Side-chain substitutions in a minibinder directed at a Streptomyces zinc finger protein

The starting design is a 94-residue minibinder that rests its first and third helices on a surface formed mostly by loops. Its target is a DNA-binding phage zinc finger domain-containing protein from Streptomyces, possibly represented here by a single domain. All structures and binding effects described are computed estimates that await experimental testing.

Target sequence: MTSRAYRRQPELEHACAWCHAQADEPCTTLRRPRPTSHPGRVEVWVVASTDCPACHAPAGTPCAIPDSVGRMVPGADPDRVQAAHTAHAEALEAASRDIPGGRP

Starting binder sequence: SENRRRQRRPLRQLKQKYREARFIYRERRRLGISERDIRRFIRIVKRLIREVKRLIREAQRQAAEHGPGPYDPDAVEDQQWYIDKIENLLNKLQ

Structure prediction before any mutation:
């Protein structure tokens, strides 16, 4: 049995460009740790981990939407963000089912 | 709490408008969304952004004068992030 439980906040694997928190450190606002990460940090994790169901960008590639002159608008489509959170919640749930004393 | 609900409404509105802006930008040619409808959407979103920026300035002013108030500074940072994202997309829609 592997004890590699998934992180509750998977985006902490990445540094935050907004507040400059390092990997595994929480994001801060006004020098106080926040309970939630900055959205840009979450977006980095979403892009790294999840294929986009809307634009079909593969994991590792941002959702880029070309403008009328071919420039890209990078980011993560909201459908991709939702897919990443859904998959993560399922992984956490699966990990909890492997723990003795689970549901009857 | 009541404070958390009050502080979260502008963030929810921004998230919804960001979702709508990305949908319009992605699908506008395929769905034939008219320039008139796009301009109307842009006006609505700019009005929301102006109001949220006003609320942010008020919260920052109150925090400077009276210390941390009922406003959630985490929410303010997230609101600004979404405003930046939305404004970039609106520029691309025009």
């Amino acid at each position: 049995m592997t004890s590699r439980a998934y992180r509750r906040q998977p985006e902490l694997e990445h540094a935050c460009a907004w507040c400059h928190a390092q990997a595994d450190e929480p994001c801060t606002t006004l020098r106080r740790p926040r309970p939630t990460s900055h959205p840009g940090r979450v977006e980095v994790w979403v892009v790294a981990s999840t294929d986009c169901p809307a634009c079909h960008a593969p994991a590792g590639t941002p959702c880029a939407i070309p403008d009328s002159v071919g420039r890209m608008v990078p980011g993560a489509d909201p459908d991709r963000v939702q897919a990443a959170h859904t998959a993560h919640a399922e992984a956490l749930e699966a990990a909890s089912r492997d723990i003795p004393g689970g549901r009857p | 709490s009541e404070n958390r609900r009050r502080q979260r409404r502008p963030l929810r509105q921004l998230k919804q408008k960001y979702r709508e802006a990305r949908f319009i930008y992605r699908e506008r040619r395929r769905l034939g969304i008219s320039e008139r409808d796009i301009r109307r959407f842009i006006r609505i979103v700019k009005r929301l952004i102006r109001e949220v920026k006003r609320l942010i300035r008020e919260a920052q002013r109150q925090a400077a004068e009276h210390g941390p108030g009922p406003y959630d500074p985490d929410a303010v940072e997230d609101q600004q992030w979404y405003i930046d994202k939305i404004e970039n997309l609106l520029n691309k829609l025009q």

On binder helix 1, Arg22 and Arg26 form salt bridges with target Asp77, Arg19 touches target Pro78, and Tyr25 lies along the target loop around Ile65. On helix 3, Pro73, Asp74, Glu77 and Asp78 meet the region around target Thr29 and Arg34, while Trp81 sits against target Trp18, Pro39, Gly40 and Glu43. Binder Lys85 and Lys92 pair with target Glu43 and Asp67, respectively. Each step modifies the best design so far, the incumbent, and is judged against it.

The first step, E77K, probably impairs recognition of the target severely, according to the model. Binder Glu77 hydrogen-bonds to target Thr29 and His38 and forms a salt bridge with Arg34, whereas the lysine variant cannot be placed reliably. Reversing the charge plausibly turns an attraction to that arginine into a repulsion.

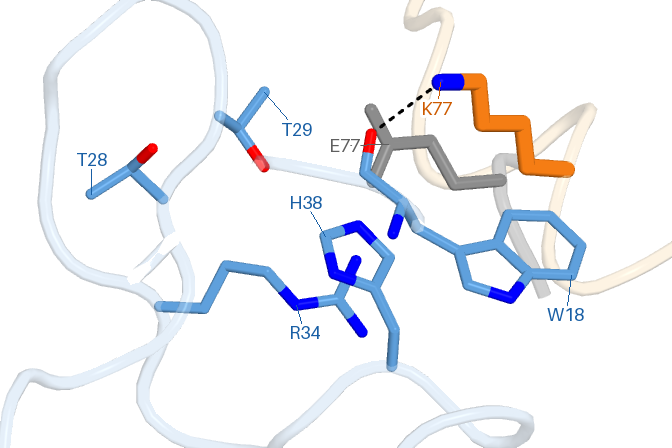
Binder substitution E77K, with the old side chain in gray, the new one in orange, and target Trp18, Thr28, Thr29, Arg34 and His38 in blue. Throughout, dashed lines are the polar contacts of just the one model drawn; a bond that most other predictions lack is treated as absent in the text.

The variant assessed next combines R22A and D78M, and its predicted binding is far weaker than the incumbent's. The substitutions remove the charges that link binder Arg22 to target Asp77 and binder Asp78 to target Arg34, and no dependable complex emerges. Because both helices change together, the loss cannot be assigned to either.

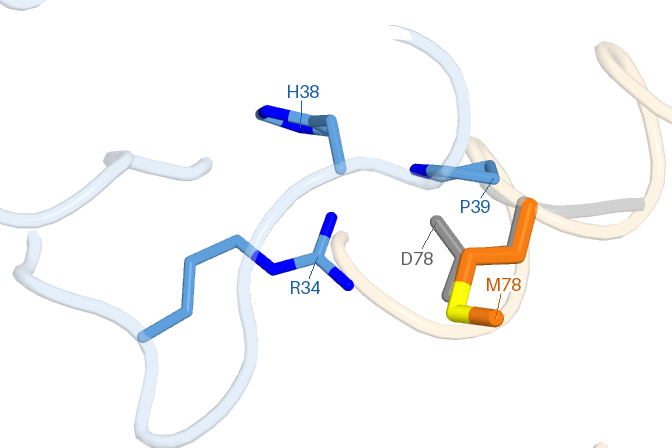
D78M near target Arg34, His38 and Pro39, with the variant overlaid on the earlier design's pose.

Under D78R alone, the computed affinity moves sharply downward. Binder Asp78 touches target Pro39 as well as pairing with Arg34, and with arginine in its place the binding arrangement becomes uncertain. As in the first step, the likely difficulty is a positive side chain facing a positive target residue.

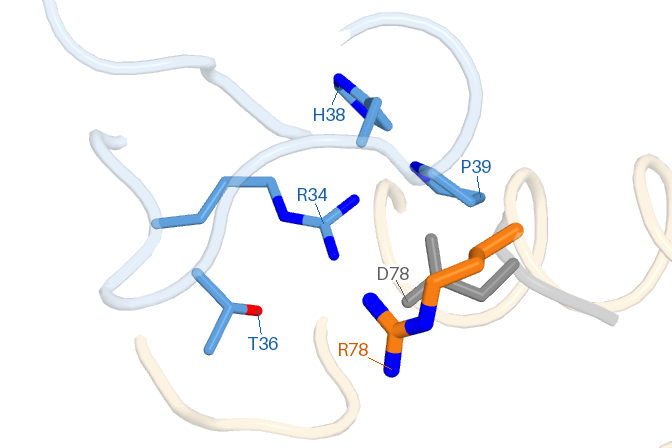
D78R superimposed on the earlier design's pose, beside target Arg34, His38 and Pro39.

Modelled engagement of the target by the Y82L variant persists essentially unchanged. Binder Tyr82 leans on target Pro39, while leucine finds no lasting partner. Contacts elsewhere shift in both directions: binder Lys85 gains a salt bridge to target Asp67, for example, and binder Pro73 loses touch with target Leu30. The ring appears dispensable, but the substitution offers no advantage and is not retained.

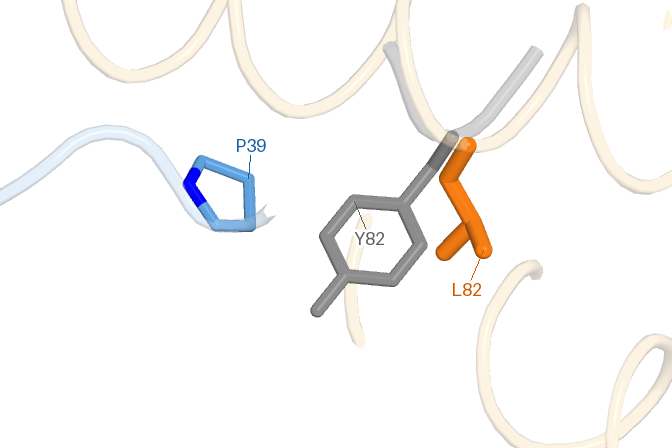
Y82L beside target Pro39.

Q80I is predicted to improve binding. Binder Gln80 has no consistent contact with the target, whereas isoleucine settles against target Trp18. A branched hydrocarbon suits the broad face of an indole ring, and the gain probably comes from burying nonpolar surface. The Q80I variant becomes the incumbent.

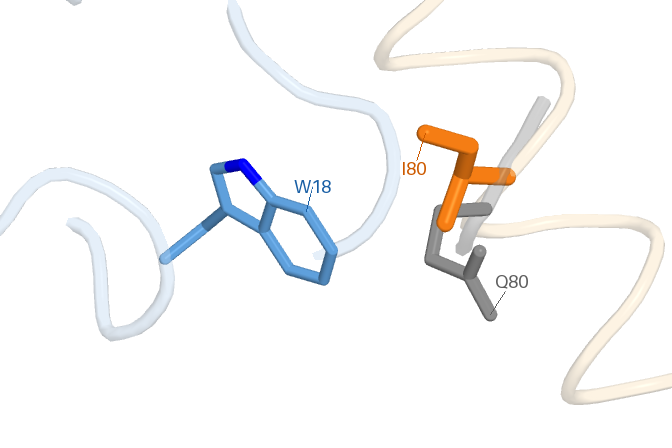
Q80I beside target Trp18.

After W81M, expected affinity for the target is greatly reduced. Binder Trp81 spans target Trp18 and the helical residues Pro39, Gly40 and Glu43, and the methionine variant has no well-defined placement. Methionine is also hydrophobic, but its slender, flexible chain probably cannot cover the same surface as a rigid double ring.

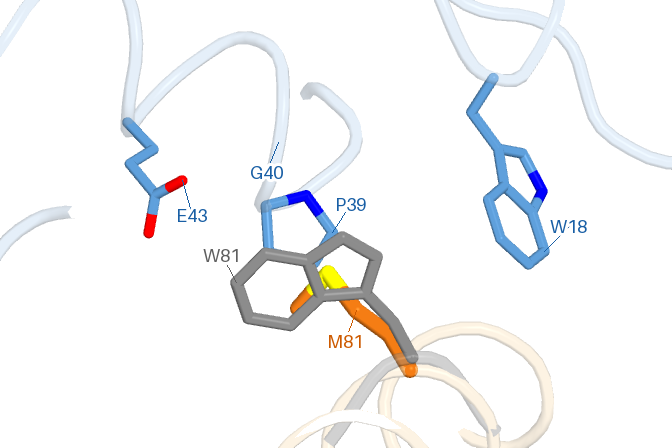
W81M overlaid on the earlier design's pose, among target Trp18, Pro39, Gly40 and Glu43.

Per the model, E77S probably leaves recognition of the target intact. Serine gives up the glutamate's contacts with target Thr29, Arg34 and His38 and instead hydrogen-bonds to target Trp18. A negative charge therefore seems optional at binder position 77, where a small polar group can find another partner. The incumbent keeps Glu77.

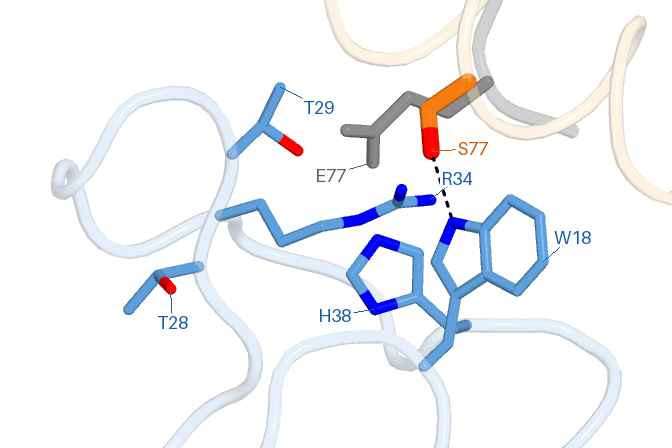
E77S with target Trp18, Thr29, Arg34 and His38.

When the E77P variant is assessed, its computed binding is much weaker than that of the incumbent. The glutamate's hydrogen bonds and salt bridge are no longer possible, and the complex is poorly defined. Proline lacks serine's hydroxyl and also the backbone NH that sustains a helix, so it may distort helix 3 while offering no replacement bond.

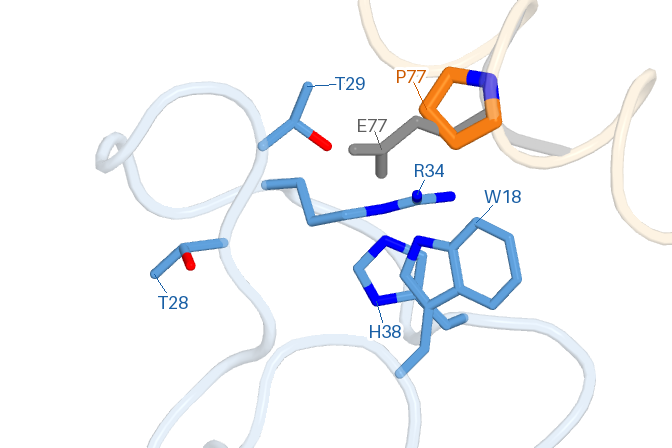
E77P set on the earlier design's pose, near target Trp18, Thr29, Arg34 and His38.

Under E77R, predicted affinity falls steeply. The glutamate's network with target Thr29, Arg34 and His38 gives way to a complex that cannot be modelled with confidence. Since serine is tolerated and both lysine and arginine are not, introducing a long cation near target Arg34 appears to matter more than removing the anion.

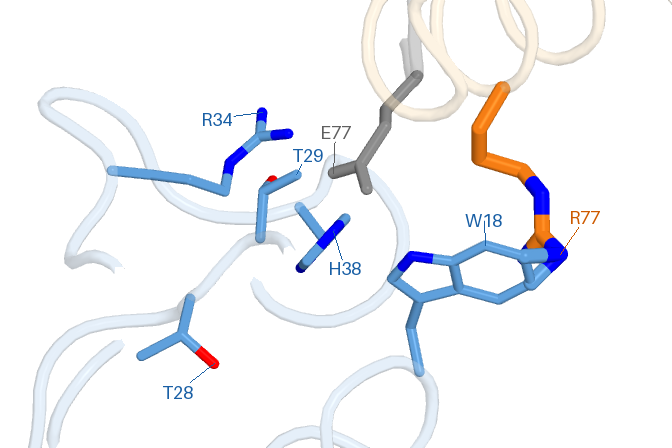
E77R with target Trp18, Thr29, Arg34 and His38.

Engagement of the target by the R22L variant wanes in the model. In the incumbent, binder Arg22 lies against target Ile65 and Asp77 and pairs with the latter's charge. Leucine touches both and reaches target Pro78, but cannot form the salt bridge, and the one between binder Lys85 and target Glu43 also disappears. The added nonpolar contact seems too modest to offset these losses.

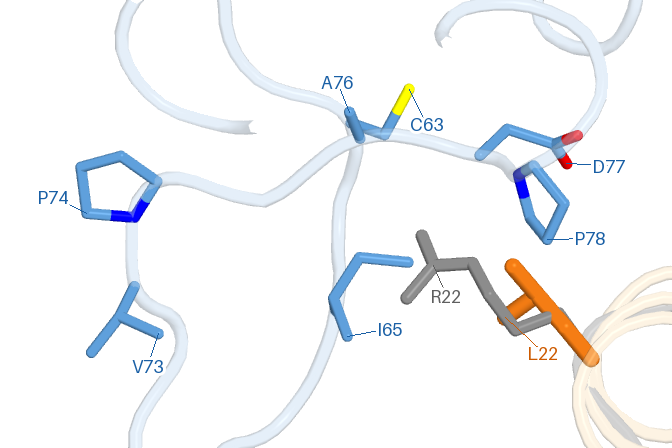
R22L among target Ile65, Asp77 and Pro78.

Together, R26F and E77S weaken predicted binding. Binder Phe26 only grazes target Ala64, where arginine forms a salt bridge to target Asp77, and binder Arg22 loses its own bridge to that aspartate. Binder Ser77 hydrogen-bonds to target Trp18 and His38. As E77S alone is neutral in this incumbent, R26F is the likelier cause, presumably because the aspartate is left without its positive partners.

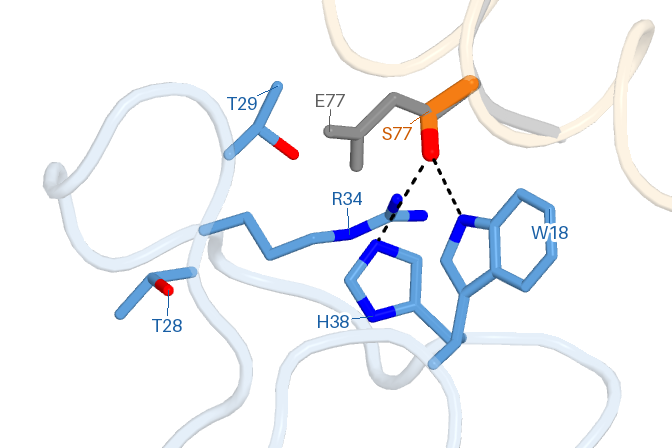
The E77S substitution of this pair, with target Trp18, Thr29, Arg34 and His38.

Computed affinity for the target after R22W is improved. Tryptophan keeps the arginine's contact with target Ile65 and Asp77 and extends across Gly75, Ala76 and Pro78. It forfeits the salt bridge, as leucine does, but covers more of the loop, and binder Arg26 gains a salt bridge to target Asp79. Broader packing and the new charge pair plausibly repay the loss. R22W joins Q80I in the incumbent.

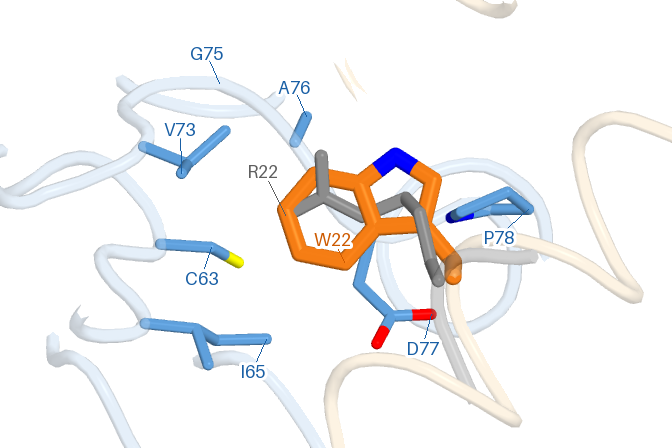
R22W with target Ile65, Gly75, Ala76, Asp77 and Pro78.

By the model's estimate, W81I probably impairs recognition of the target. Isoleucine still touches target Trp18 and Pro39 and adds His38, but lacks the tryptophan's contact with Gly40 and Glu43. Binder Tyr25 also loses its hydrogen bond to the backbone of target Asp67. Taken with W81M, this suggests that the site rewards breadth as well as hydrophobicity.

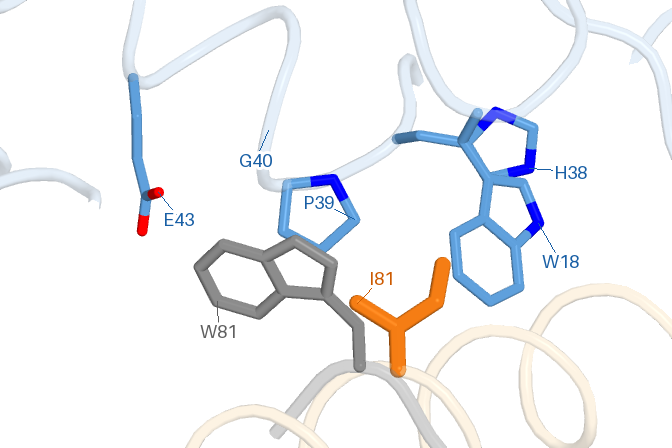
W81I among target Trp18, His38, Pro39, Gly40 and Glu43.

The next variant assessed carries E77I and W81Y, and its modelled binding is weaker than the incumbent's. Binder Ile77 rests against target Trp18 and Thr29 without any of the glutamate's polar bonds. Binder Tyr81 preserves contact with target Trp18, Pro39 and Gly40, and hydrogen-bonds to Glu43 where tryptophan lies against it. On helix 1, Tyr25 disengages from target Asp67 and Arg26 from target Ile65. The lost polarity, the smaller ring or both could be responsible.

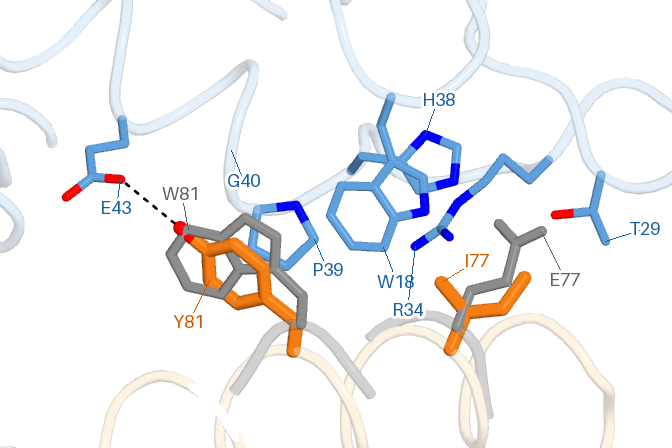
W81Y and E77I with target Trp18, Thr29, Arg34, His38, Pro39, Gly40 and Glu43.

Under P10L and Y25V, expected affinity moves upward. Neither proline nor leucine at binder position 10 maintains contact with the target. Binder Tyr25 hydrogen-bonds to the backbone of target Ile65, Pro66 and Asp67 and touches Val73, whereas valine meets only Ile65, which binder Arg26 ceases to touch. These contacts do not explain the gain. Replacing a proline may steady helix 1, but neither substitution is tested alone. Both pass into the incumbent.

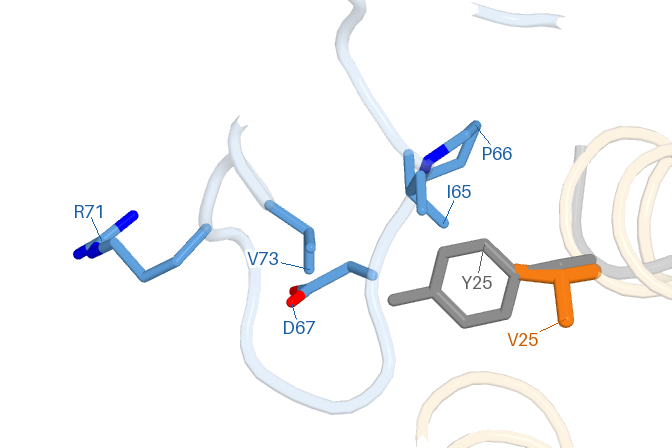
Y25V beside target Ile65, Pro66, Asp67, Arg71 and Val73.

Predicted engagement of the target by the variant bearing Y18I and D78H wanes drastically. In the incumbent, binder Tyr18 touches target Pro78 and binder Asp78 pairs with target Arg34, while the variant yields no trustworthy arrangement. The result agrees with the other replacements of Asp78, although losing the tyrosine may contribute. Neither substitution is kept.

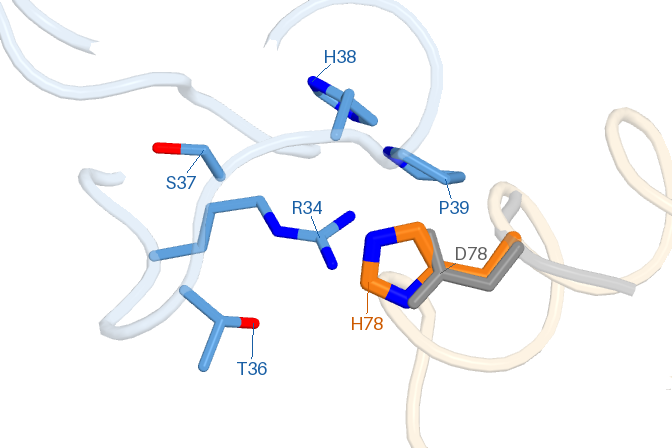
D78H superimposed on the earlier design's pose, near target Arg34, His38 and Pro39.

The best design of the series thus carries P10L, R22W, Y25V and Q80I. It is predicted to bind far better than the starting design, and its interface is modelled with confidence.

Final binder sequence: SENRRRQRRLLRQLKQKYREAWFIVRERRRLGISERDIRRFIRIVKRLIREVKRLIREAQRQAAEHGPGPYDPDAVEDQIWYIDKIENLLNKLQ

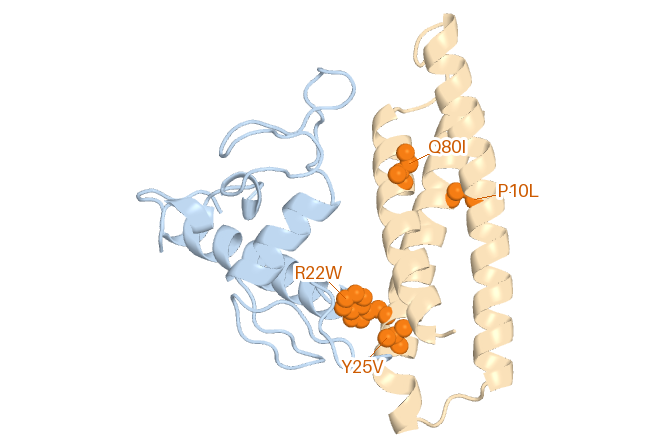
The whole final complex, with the target in pale blue, the binder in pale orange, and the side chains that differ from the start as orange spheres.

On binder helix 3, the predictions favor an acidic patch beside a hydrophobic one. Asp78 and Glu77 face target Arg34, with Pro73 and Asp74 alongside at target Thr29. Every variant lacking binder Asp78 fares much worse, while position 77 accepts serine as well as glutamate. The hydrophobic patch does best with Ile80 against target Trp18 and the full breadth of Trp81 reaching to target Glu43, whereas binder position 82 tolerates leucine. The changes to avoid are positive charge at binder position 77 or 78, proline at 77, and smaller side chains at 81.

On binder helix 1, the predictions favor a broad aromatic side chain at position 22, covering target Ile65 and the stretch from Gly75 to Pro78, where leucine falls short. Binder position 26 appears best left positively charged, with arginine pairing with target Asp77 and Asp79. Leucine at binder position 10 and valine at 25 are favored as a pair, their separate contributions unresolved.